# Minibinder interface notes: phage protein from Buttiauxella

Target, a phage protein from Buttiauxella: MNDQQIQQMQQVIVTLENDNAILVRMLSDANNNKQVLKSYCEQYAAKIQEMEKQIQALQPVQPEAVPA
Starting minibinder, the first reference: SSPAEALQAHAARMKRSLQELVRREIARVERRLDDAEDSGDGDSPAARRDRRKLRRLRRLARKARRAEAPSEIMALYIEYVDIL

A model of the two together, with the target as the first chain:
């Protein structure tokens, strides 16, 4: 396992936490456009899924799985 | 902590934030329905839309209590936007 990869993944997760805080504020605002909110959520969800995939690839002895 | 632990901790925060958003929206819809009943508008098209929205929000709240994985929680965020 590469320490630089782990640090990079942790930095990405910090970025995701900031993105989530922005998302929650946007969702709390009654004037935001629904399609803009949905697009933001979908982009954020894709980033989360990519991070999950990278974490699974770091696990030893896991058989390689086709992503669902 | 490991990336897996960090992402899971982030997921727990995502879940709590979603639950609070849903709780607040349920309360808003319930207040609108109460006001409609008090004004004699309880069978209006707006009240019917609000009752459908309330059922969807309550179902979403149940799903959110069970959700654990980050991707599961994000799917519920998208469902929340569709309900709004």
């Amino acid at each position: 396992m590469n320490d630089q990869q782990i640090q990079q993944m942790q930095q990405v997760i910090v970025t995701l936490e900031n993105d989530n805080a922005i998302l929650v504020r946007m969702l709390s605002d009654a004037n935001n456009n629904k399609q803009v909110l949905k697009s933001y959520c979908e982009q954020y969800a894709a980033k989360i899924q990519e991070m999950e995939k990278q974490i699974q690839a770091l696990q030893p002895v896991q058989p390689e799985a086709v992503p669902a | 902590s490991s990336p897996a632990e960090a992402l899971q901790a982030h997921a727990a925060r995502m879940k709590r934030s979603l639950q609070e958003l849903v709780r607040r929206e349920i309360a808003r819809v319930e207040r609108r329905l109460d006001d409609a009943e008090d004004s004699g508008d309880g069978d209006s098209p707006a009240a019917r839309r609000d009752r459908r929205k309330l059922r969807r929000l309550r179902r979403l709240a149940r799903k959110a209590r069970r959700a654990e994985a980050p991707s599961e929680i994000m799917a519920l965020y998208i469902e929340y936007v569709d309900i709004l």

All structures and effects described here are computed, with each predicted complex judged at its binding interface; none has been measured.

## Helix 1 and the target's Lys34/Lys38 edge

The first mutant is A4F/D82E, with one swap on the binder's helix 1 and one near the end of its helix 3. The calculation neither favors nor disfavors it, so the reference stays. Ala4 only grazes target Ile55, while Phe4 rests firmly against it. Asp82 pairs with target Lys38 and also makes a backbone hydrogen bond to target Lys34; Glu82 keeps the salt bridge but loses the backbone bond. The gain at one site may offset the loss at the other, though the pair cannot show this.

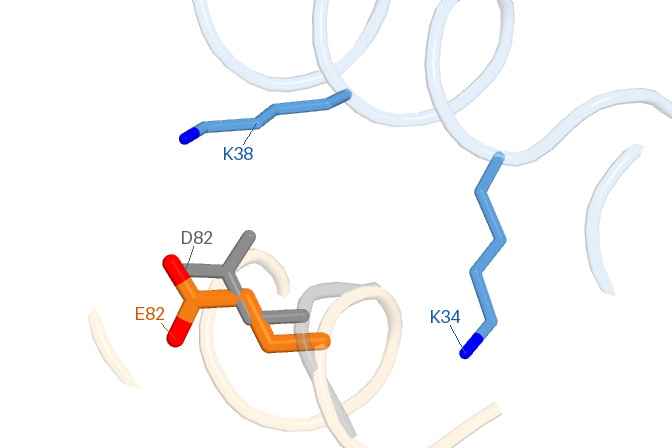
D82E beside target residues Lys34 and Lys38, with the old side chain gray, the new one orange and the target blue. In every panel, a dashed line is a polar contact in that particular model; the discussion ignores those that don't recur across predictions.

Next comes S1R/R13E, at the binder's first residue and midway along helix 1. Again the calculation sees no real difference, and the reference is unchanged. The hydrogen bond from residue 1 to target Gln10 comes from the binder's backbone, so it survives the change of side chain. Arg13 forms a salt bridge with target Glu17, which Glu13 gives up, as expected between two negative charges. The contacts do not show why this loss costs so little.

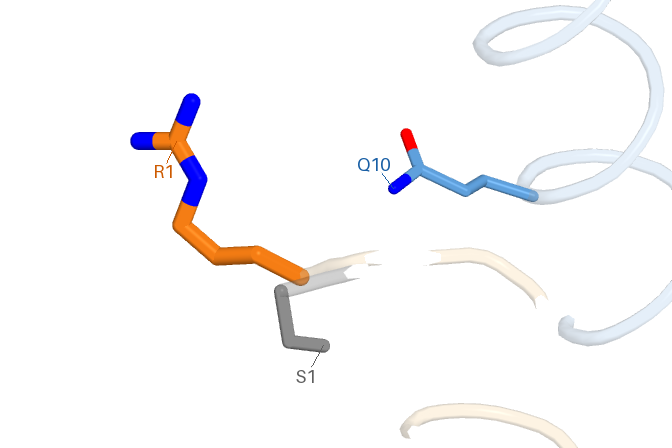
S1R beside target residue Gln10.

R24I replaces a charged residue further along helix 1 with a greasy one. It comes out level with the reference and is not carried forward. Arg24 has only a slight contact with target Ser28, and Ile24 has no steady one. Elsewhere, binder Leu21 loses its packing on target Val24, and binder Val81 its packing on target Lys34. A residue so lightly engaged probably has little to lose.

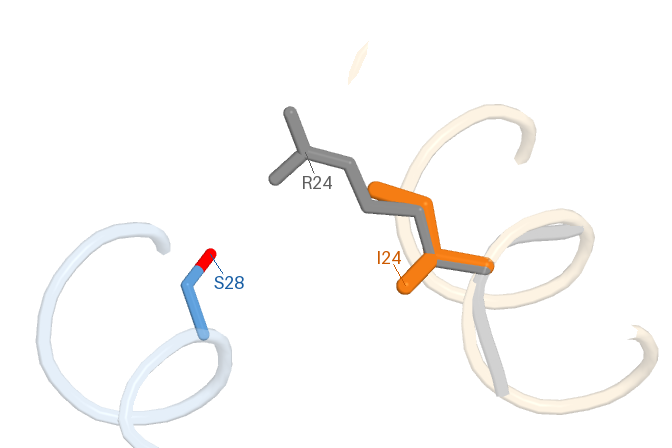
R24I beside target residue Ser28.

D82V returns to the end of helix 3, this time alone. The calculation is indifferent once more, and Asp82 remains in the reference. Valine has no charge to offer target Lys38, so the salt bridge goes; the backbone bond to target Lys34 goes too, leaving a faint touch there. Binder Val81 also stops packing on Lys34. By inference, the Asp82 salt bridge contributes little to the predicted binding of this version.

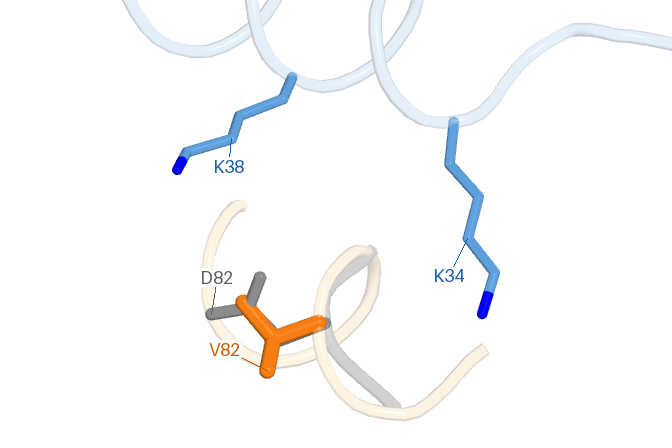
D82V beside target residues Lys34 and Lys38.

## Helix 3, from Pro70 to Val81

V81K/I83L changes two neighbors near the end of helix 3. This mutant is strongly disfavored by the calculation, and the reference stands. Val81 packs on target Lys34, Leu37 and Lys38, while Ile83 merely brushes Lys34. For the mutant, the prediction settles on no dependable placement, so there are no new contacts to read. A likely reason is that Lys81 brings a positive charge towards two target lysines, but I83L came with it and the blame cannot be divided.

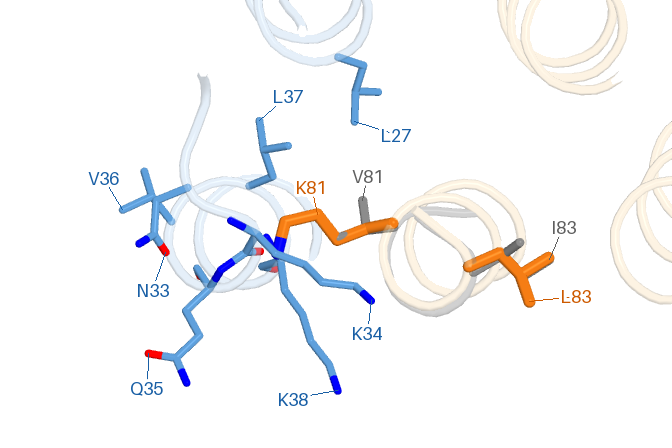
V81K and I83L, laid onto the earlier design's pose, beside target residues Leu27, Asn33, Lys34, Gln35, Val36, Leu37 and Lys38.

S2R/P70R places two arginines, one at the start of the binder and one at the start of helix 3. The calculation disfavors the pair, and neither swap is kept. Residue 2 touches target Gln10 only lightly before and after. Arg70 looks good locally: where Pro70 packs on target Glu52, it packs on Ile48 and Glu52 and adds a salt bridge with Glu52. Yet binder Ser1 loses its bond to Gln10, Pro3 its packing on Ile55, and Leu7 its packing on Glu52. The new salt bridge perhaps comes at the expense of the contacts around it.

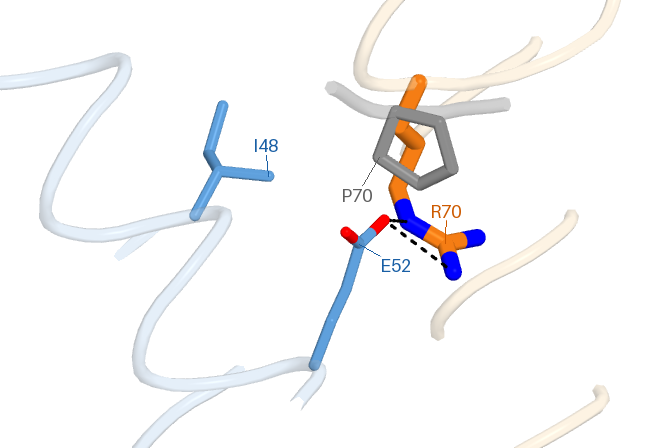
P70R beside target residues Ile48 and Glu52.

P70D/V81W alters both ends of helix 3. It is strongly disfavored, and the reference does not move. Pro70 had packed on target Glu52, and Val81 on Lys34, Leu37 and Lys38; the mutant has no trustworthy pose in which to look for replacements. Asp70 would put a negative charge near negative Glu52, and Trp81 is far bulkier than valine. Either could be harmful, and the result does not say which.

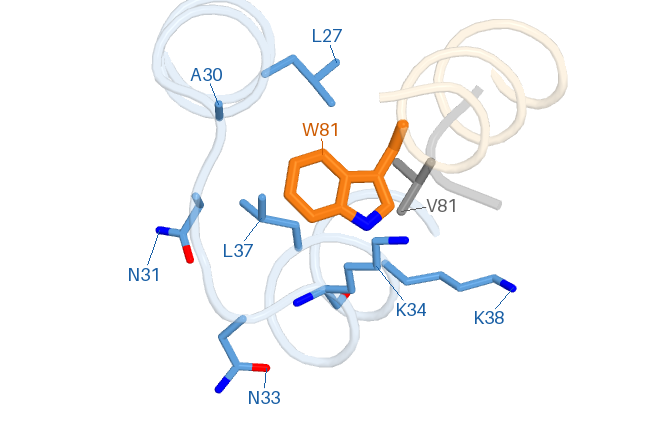
V81W beside target residues Leu27, Ala30, Asn31, Asn33, Lys34, Leu37 and Lys38.

E25K/V81I pairs a charge reversal on helix 1 with a small enlargement on helix 3. The calculation favors it, and both swaps enter the reference. Residue 25 has no steady contact with the target in either form. Ile81 keeps the packing on target Lys34, Leu37 and Lys38 and extends it to Leu27 and Cys41, plausibly because it is slightly larger than valine and just as greasy. Binder Met14 also gains packing on target Ile48, and Tyr77 a hydrogen bond to Asn20. The contacts point to V81I, but the two swaps were not separated.

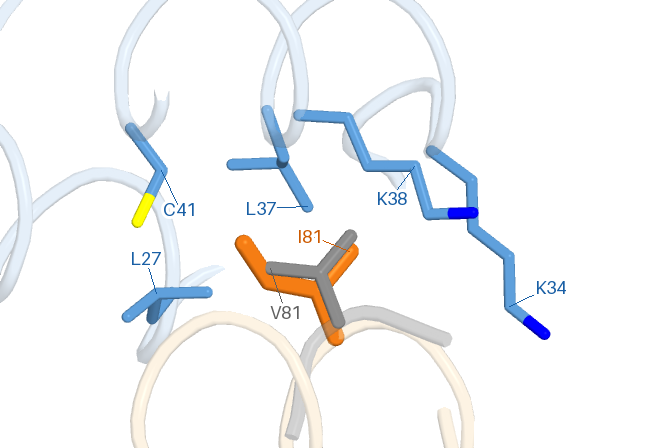
V81I beside target residues Leu27, Lys34, Leu37, Lys38 and Cys41.

## Helix 1 again, and the binder's C-terminal end

A4I/R13K makes two swaps on helix 1. This mutant is disfavored, so Ala4 and Arg13 stay. Nothing in the contacts accounts for that: Ile4 packs on target Ile55 and Gln59, which Ala4 only skims, and Lys13 keeps the salt bridge with target Glu17. Binder Pro70 even gains packing on Ile48. Added contact at position 4 is evidently no guarantee of a better prediction.

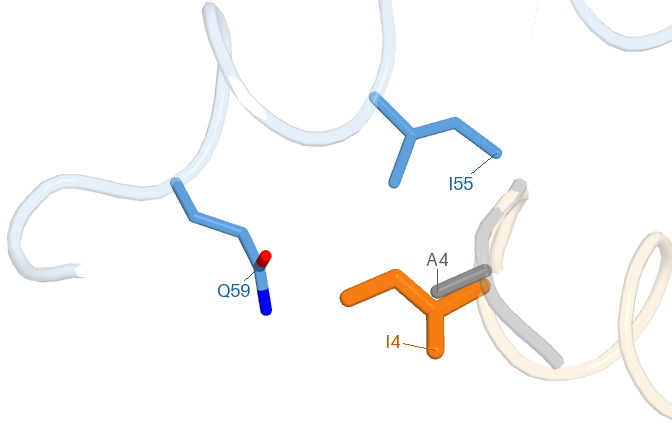
A4I beside target residues Ile55 and Gln59.

A6L/A69G combines a larger side chain on helix 1 with a smaller one in the loop before helix 3. It is favored by the calculation, and both swaps join the reference. Ala6 packs on target Ile13; Leu6 reaches Gln10 as well, as its greater size would allow. Residue 69 has no steady target contact before or after, but close to it Pro70 gains packing on Ile48 and Ser71 a hydrogen bond to Glu52. Credit belongs to the pair, since neither swap was tried alone.

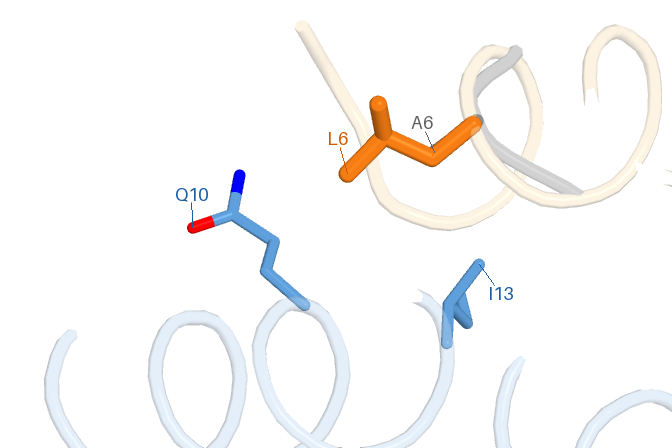
A6L beside target residues Gln10 and Ile13.

D82H/L84P changes the end of helix 3 and the binder's last residue. The calculation disfavors it, and the reference holds. His82 loses both the salt bridge with target Lys38 and the backbone bond to Lys34, keeping a light touch on Lys38. Pro84 brushes only Lys34, where Leu84 also brushed Leu27 and Leu37. Contacts further off weaken too: His10 loses its hydrogen bond to Glu17, Met74 its packing on Ile48, and Ile78 its packing on Cys41. Losing the negative charge may contribute, although D82V alone was neutral in an earlier reference.

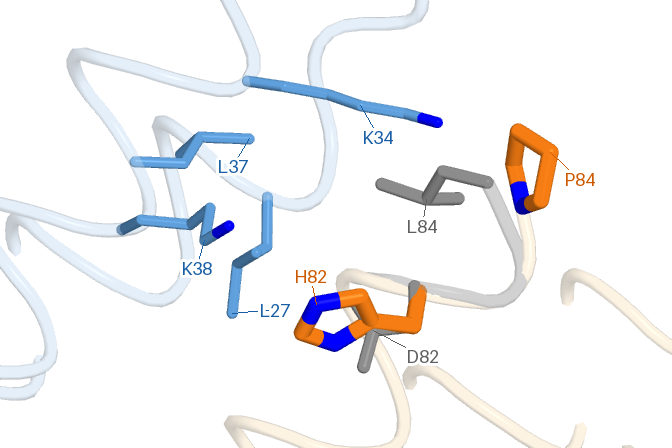
D82H and L84P beside target residues Leu27, Lys34, Leu37 and Lys38.

S2A/L84I makes modest swaps near the two ends of the chain. The calculation rates it even with the reference, which is retained. Ala2 still grazes target Gln10, and Ile84 still has light contact with Leu27 and Lys34, though not Leu37. Ile81 gains a backbone hydrogen bond to Lys34, while Ser1 loses its own to Gln10 and Leu7 its packing on Glu52. Both positions sit loosely against the target, which fits the small effect.

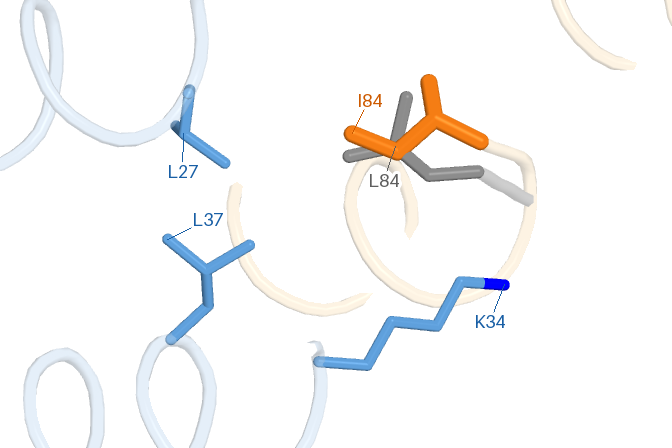
L84I beside target residues Leu27, Lys34 and Leu37.

L6I/D82E trades one greasy residue for another on helix 1 and one acid for another on helix 3. This mutant is strongly disfavored, and Leu6 and Asp82 remain. Ile6 packs on the same target residues as Leu6, Gln10 and Ile13. Glu82 packs on Lys38 but loses the salt bridge and the backbone bond to Lys34. His10 also loses its bond to Glu17, and Met74 its packing on Ile48. These losses do not clearly explain so large a drop, and the pair leaves its source open.

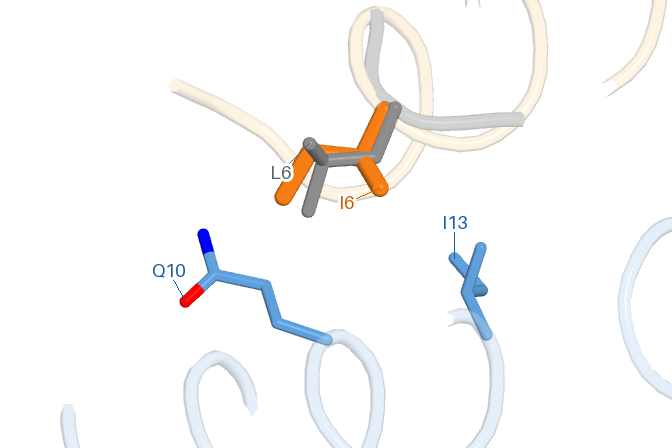
L6I beside target residues Gln10 and Ile13.

## The inner face of helix 3

A4K/Y77Q puts a charge on helix 1 and replaces an aromatic residue on helix 3. The calculation strongly disfavors it, and neither swap is adopted. Lys4 does pack on target Ile55. Tyr77, however, packs on Leu23 and Leu27 and hydrogen-bonds to Asn20, whereas Gln77 keeps only Leu27. Binder Ser17 gains packing on Val24, but Leu7, His10 and Met14 each lose a contact. Glutamine's smaller, more polar side chain probably suits these leucines poorly, with A4K a possible contributor.

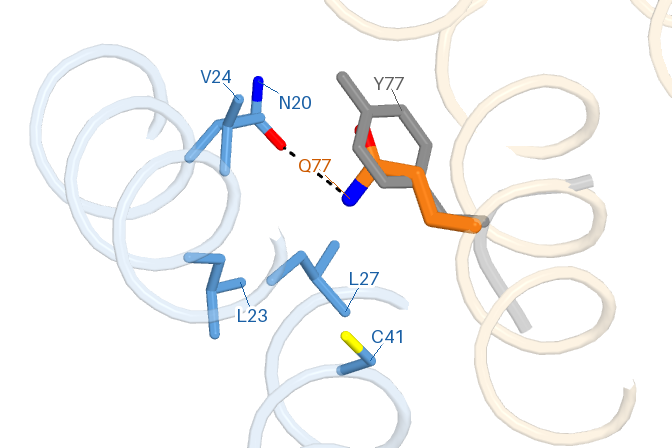
Y77Q beside target residues Asn20, Leu23, Val24, Leu27 and Cys41.

Y80Q/I81T makes two adjacent positions more polar. It is strongly disfavored, leaving the reference as it was. Tyr80 packs on target Leu27, which Gln80 barely reaches. Ile81 packs on Leu27, Lys34, Leu37, Lys38 and Cys41; Thr81 holds only Leu37 and Lys38. A few contacts appear elsewhere, including Tyr77 on Val24, without making up the deficit. Loss of greasy surface is the likely cause, shared between the two swaps.

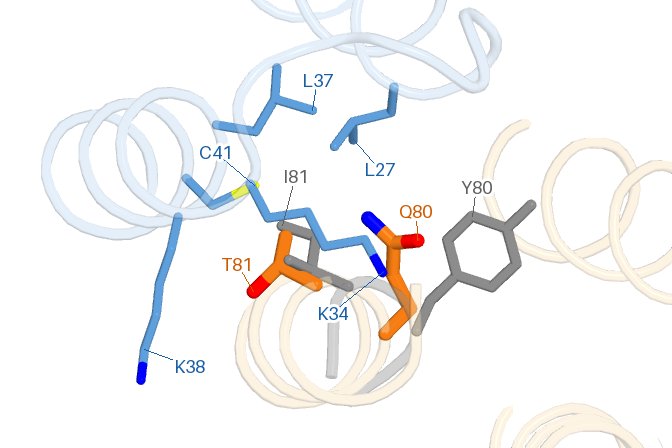
I81T and Y80Q beside target residues Leu27, Lys34, Leu37, Lys38 and Cys41.

M74A shortens a single side chain on helix 3. The calculation favors it, and Ala74 becomes part of the reference. Met74 packs on target Cys41, Tyr44, Ala45 and Ile48, and Ala74 only on Ala45. Meanwhile Tyr77 gains packing on Cys41. The smaller residue may simply leave more room for its neighbors; counting contacts at position 74 would have suggested the opposite result.

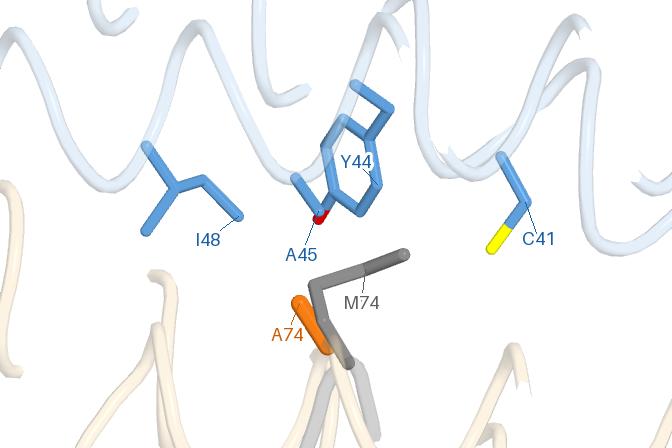
M74A beside target residues Cys41, Tyr44, Ala45 and Ile48.

Y77M, also a lone swap, exchanges the aromatic ring for a flexible greasy chain. The calculation disfavors it, so Tyr77 stays. Met77 still packs on target Leu23 and Cys41, but it loses Leu27 and the hydrogen bond to Asn20. Methionine lacks tyrosine's hydroxyl group, so greasiness alone probably does not replace what tyrosine offers here.

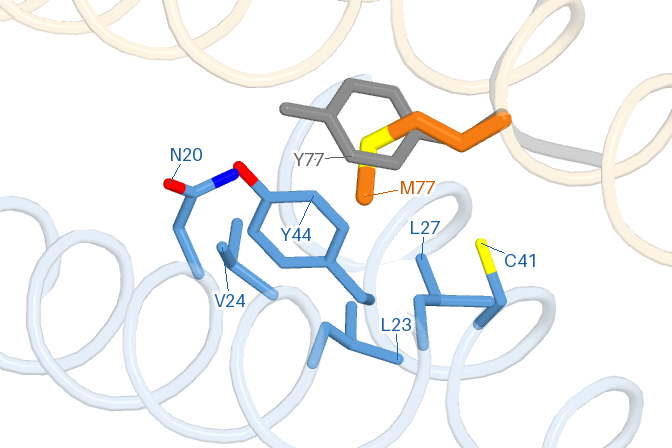
Y77M beside target residues Asn20, Leu23, Val24, Leu27, Cys41 and Tyr44.

## The design that stands at the end

The overall best is the reference after M74A, carrying A6L, E25K, A69G, M74A and V81I. The calculation strongly favors it over the starting design and is confident in its predicted interface.

Final design: SSPAELLQAHAARMKRSLQELVRRKIARVERRLDDAEDSGDGDSPAARRDRRKLRRLRRLARKARRAEGPSEIAALYIEYIDIL

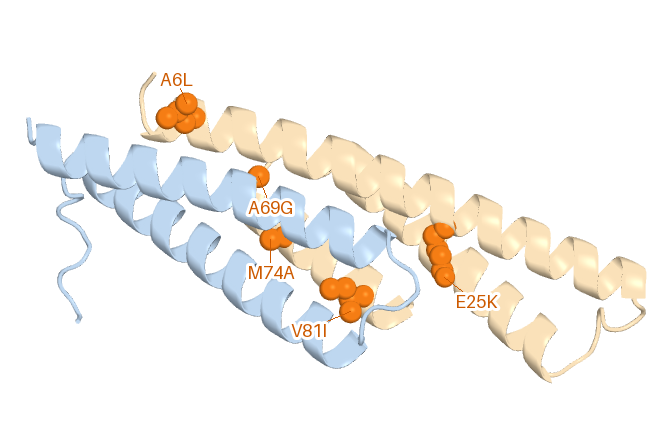
The whole final complex, with the target pale blue, the binder pale orange and the side chains that differ from the start shown as orange spheres.

## What this target wants from a binder

The predictions favor a greasy, mid-sized residue at position 81, facing target Leu27, Leu37, Cys41 and the lysines. Isoleucine is in the best design; lysine, tryptophan and threonine all appear in strongly disfavored mutants, though each had a partner swap. Position 77 favors tyrosine, which combines packing with a hydrogen bond to Asn20. The lone Y77M swap supports this most directly. Tyr80 is also worth keeping, on the weaker evidence of one paired swap.

At position 74, small is favored over large, and that result stands on its own. At position 6, leucine is in the best design, but its benefit is not separated from A69G, nor the cost of isoleucine from D82E. Pro70 is the safer choice near Glu52, since both charged replacements sat in disfavored pairs.

Position 82 is less clear: Asp82 makes good contacts with Lys34 and Lys38, yet valine alone was neutral, and the setbacks with histidine and glutamate came in pairs. Position 13 is similar, with the Glu17 salt bridge neither clearly essential nor sufficient. Filling position 4 brings contact with Ile55 but no predicted gain in any pair tried. Above all, the predictions favor avoiding polar or badly sized residues on the greasy face of helix 3, and judging a swap by the whole interface instead of by its own contacts.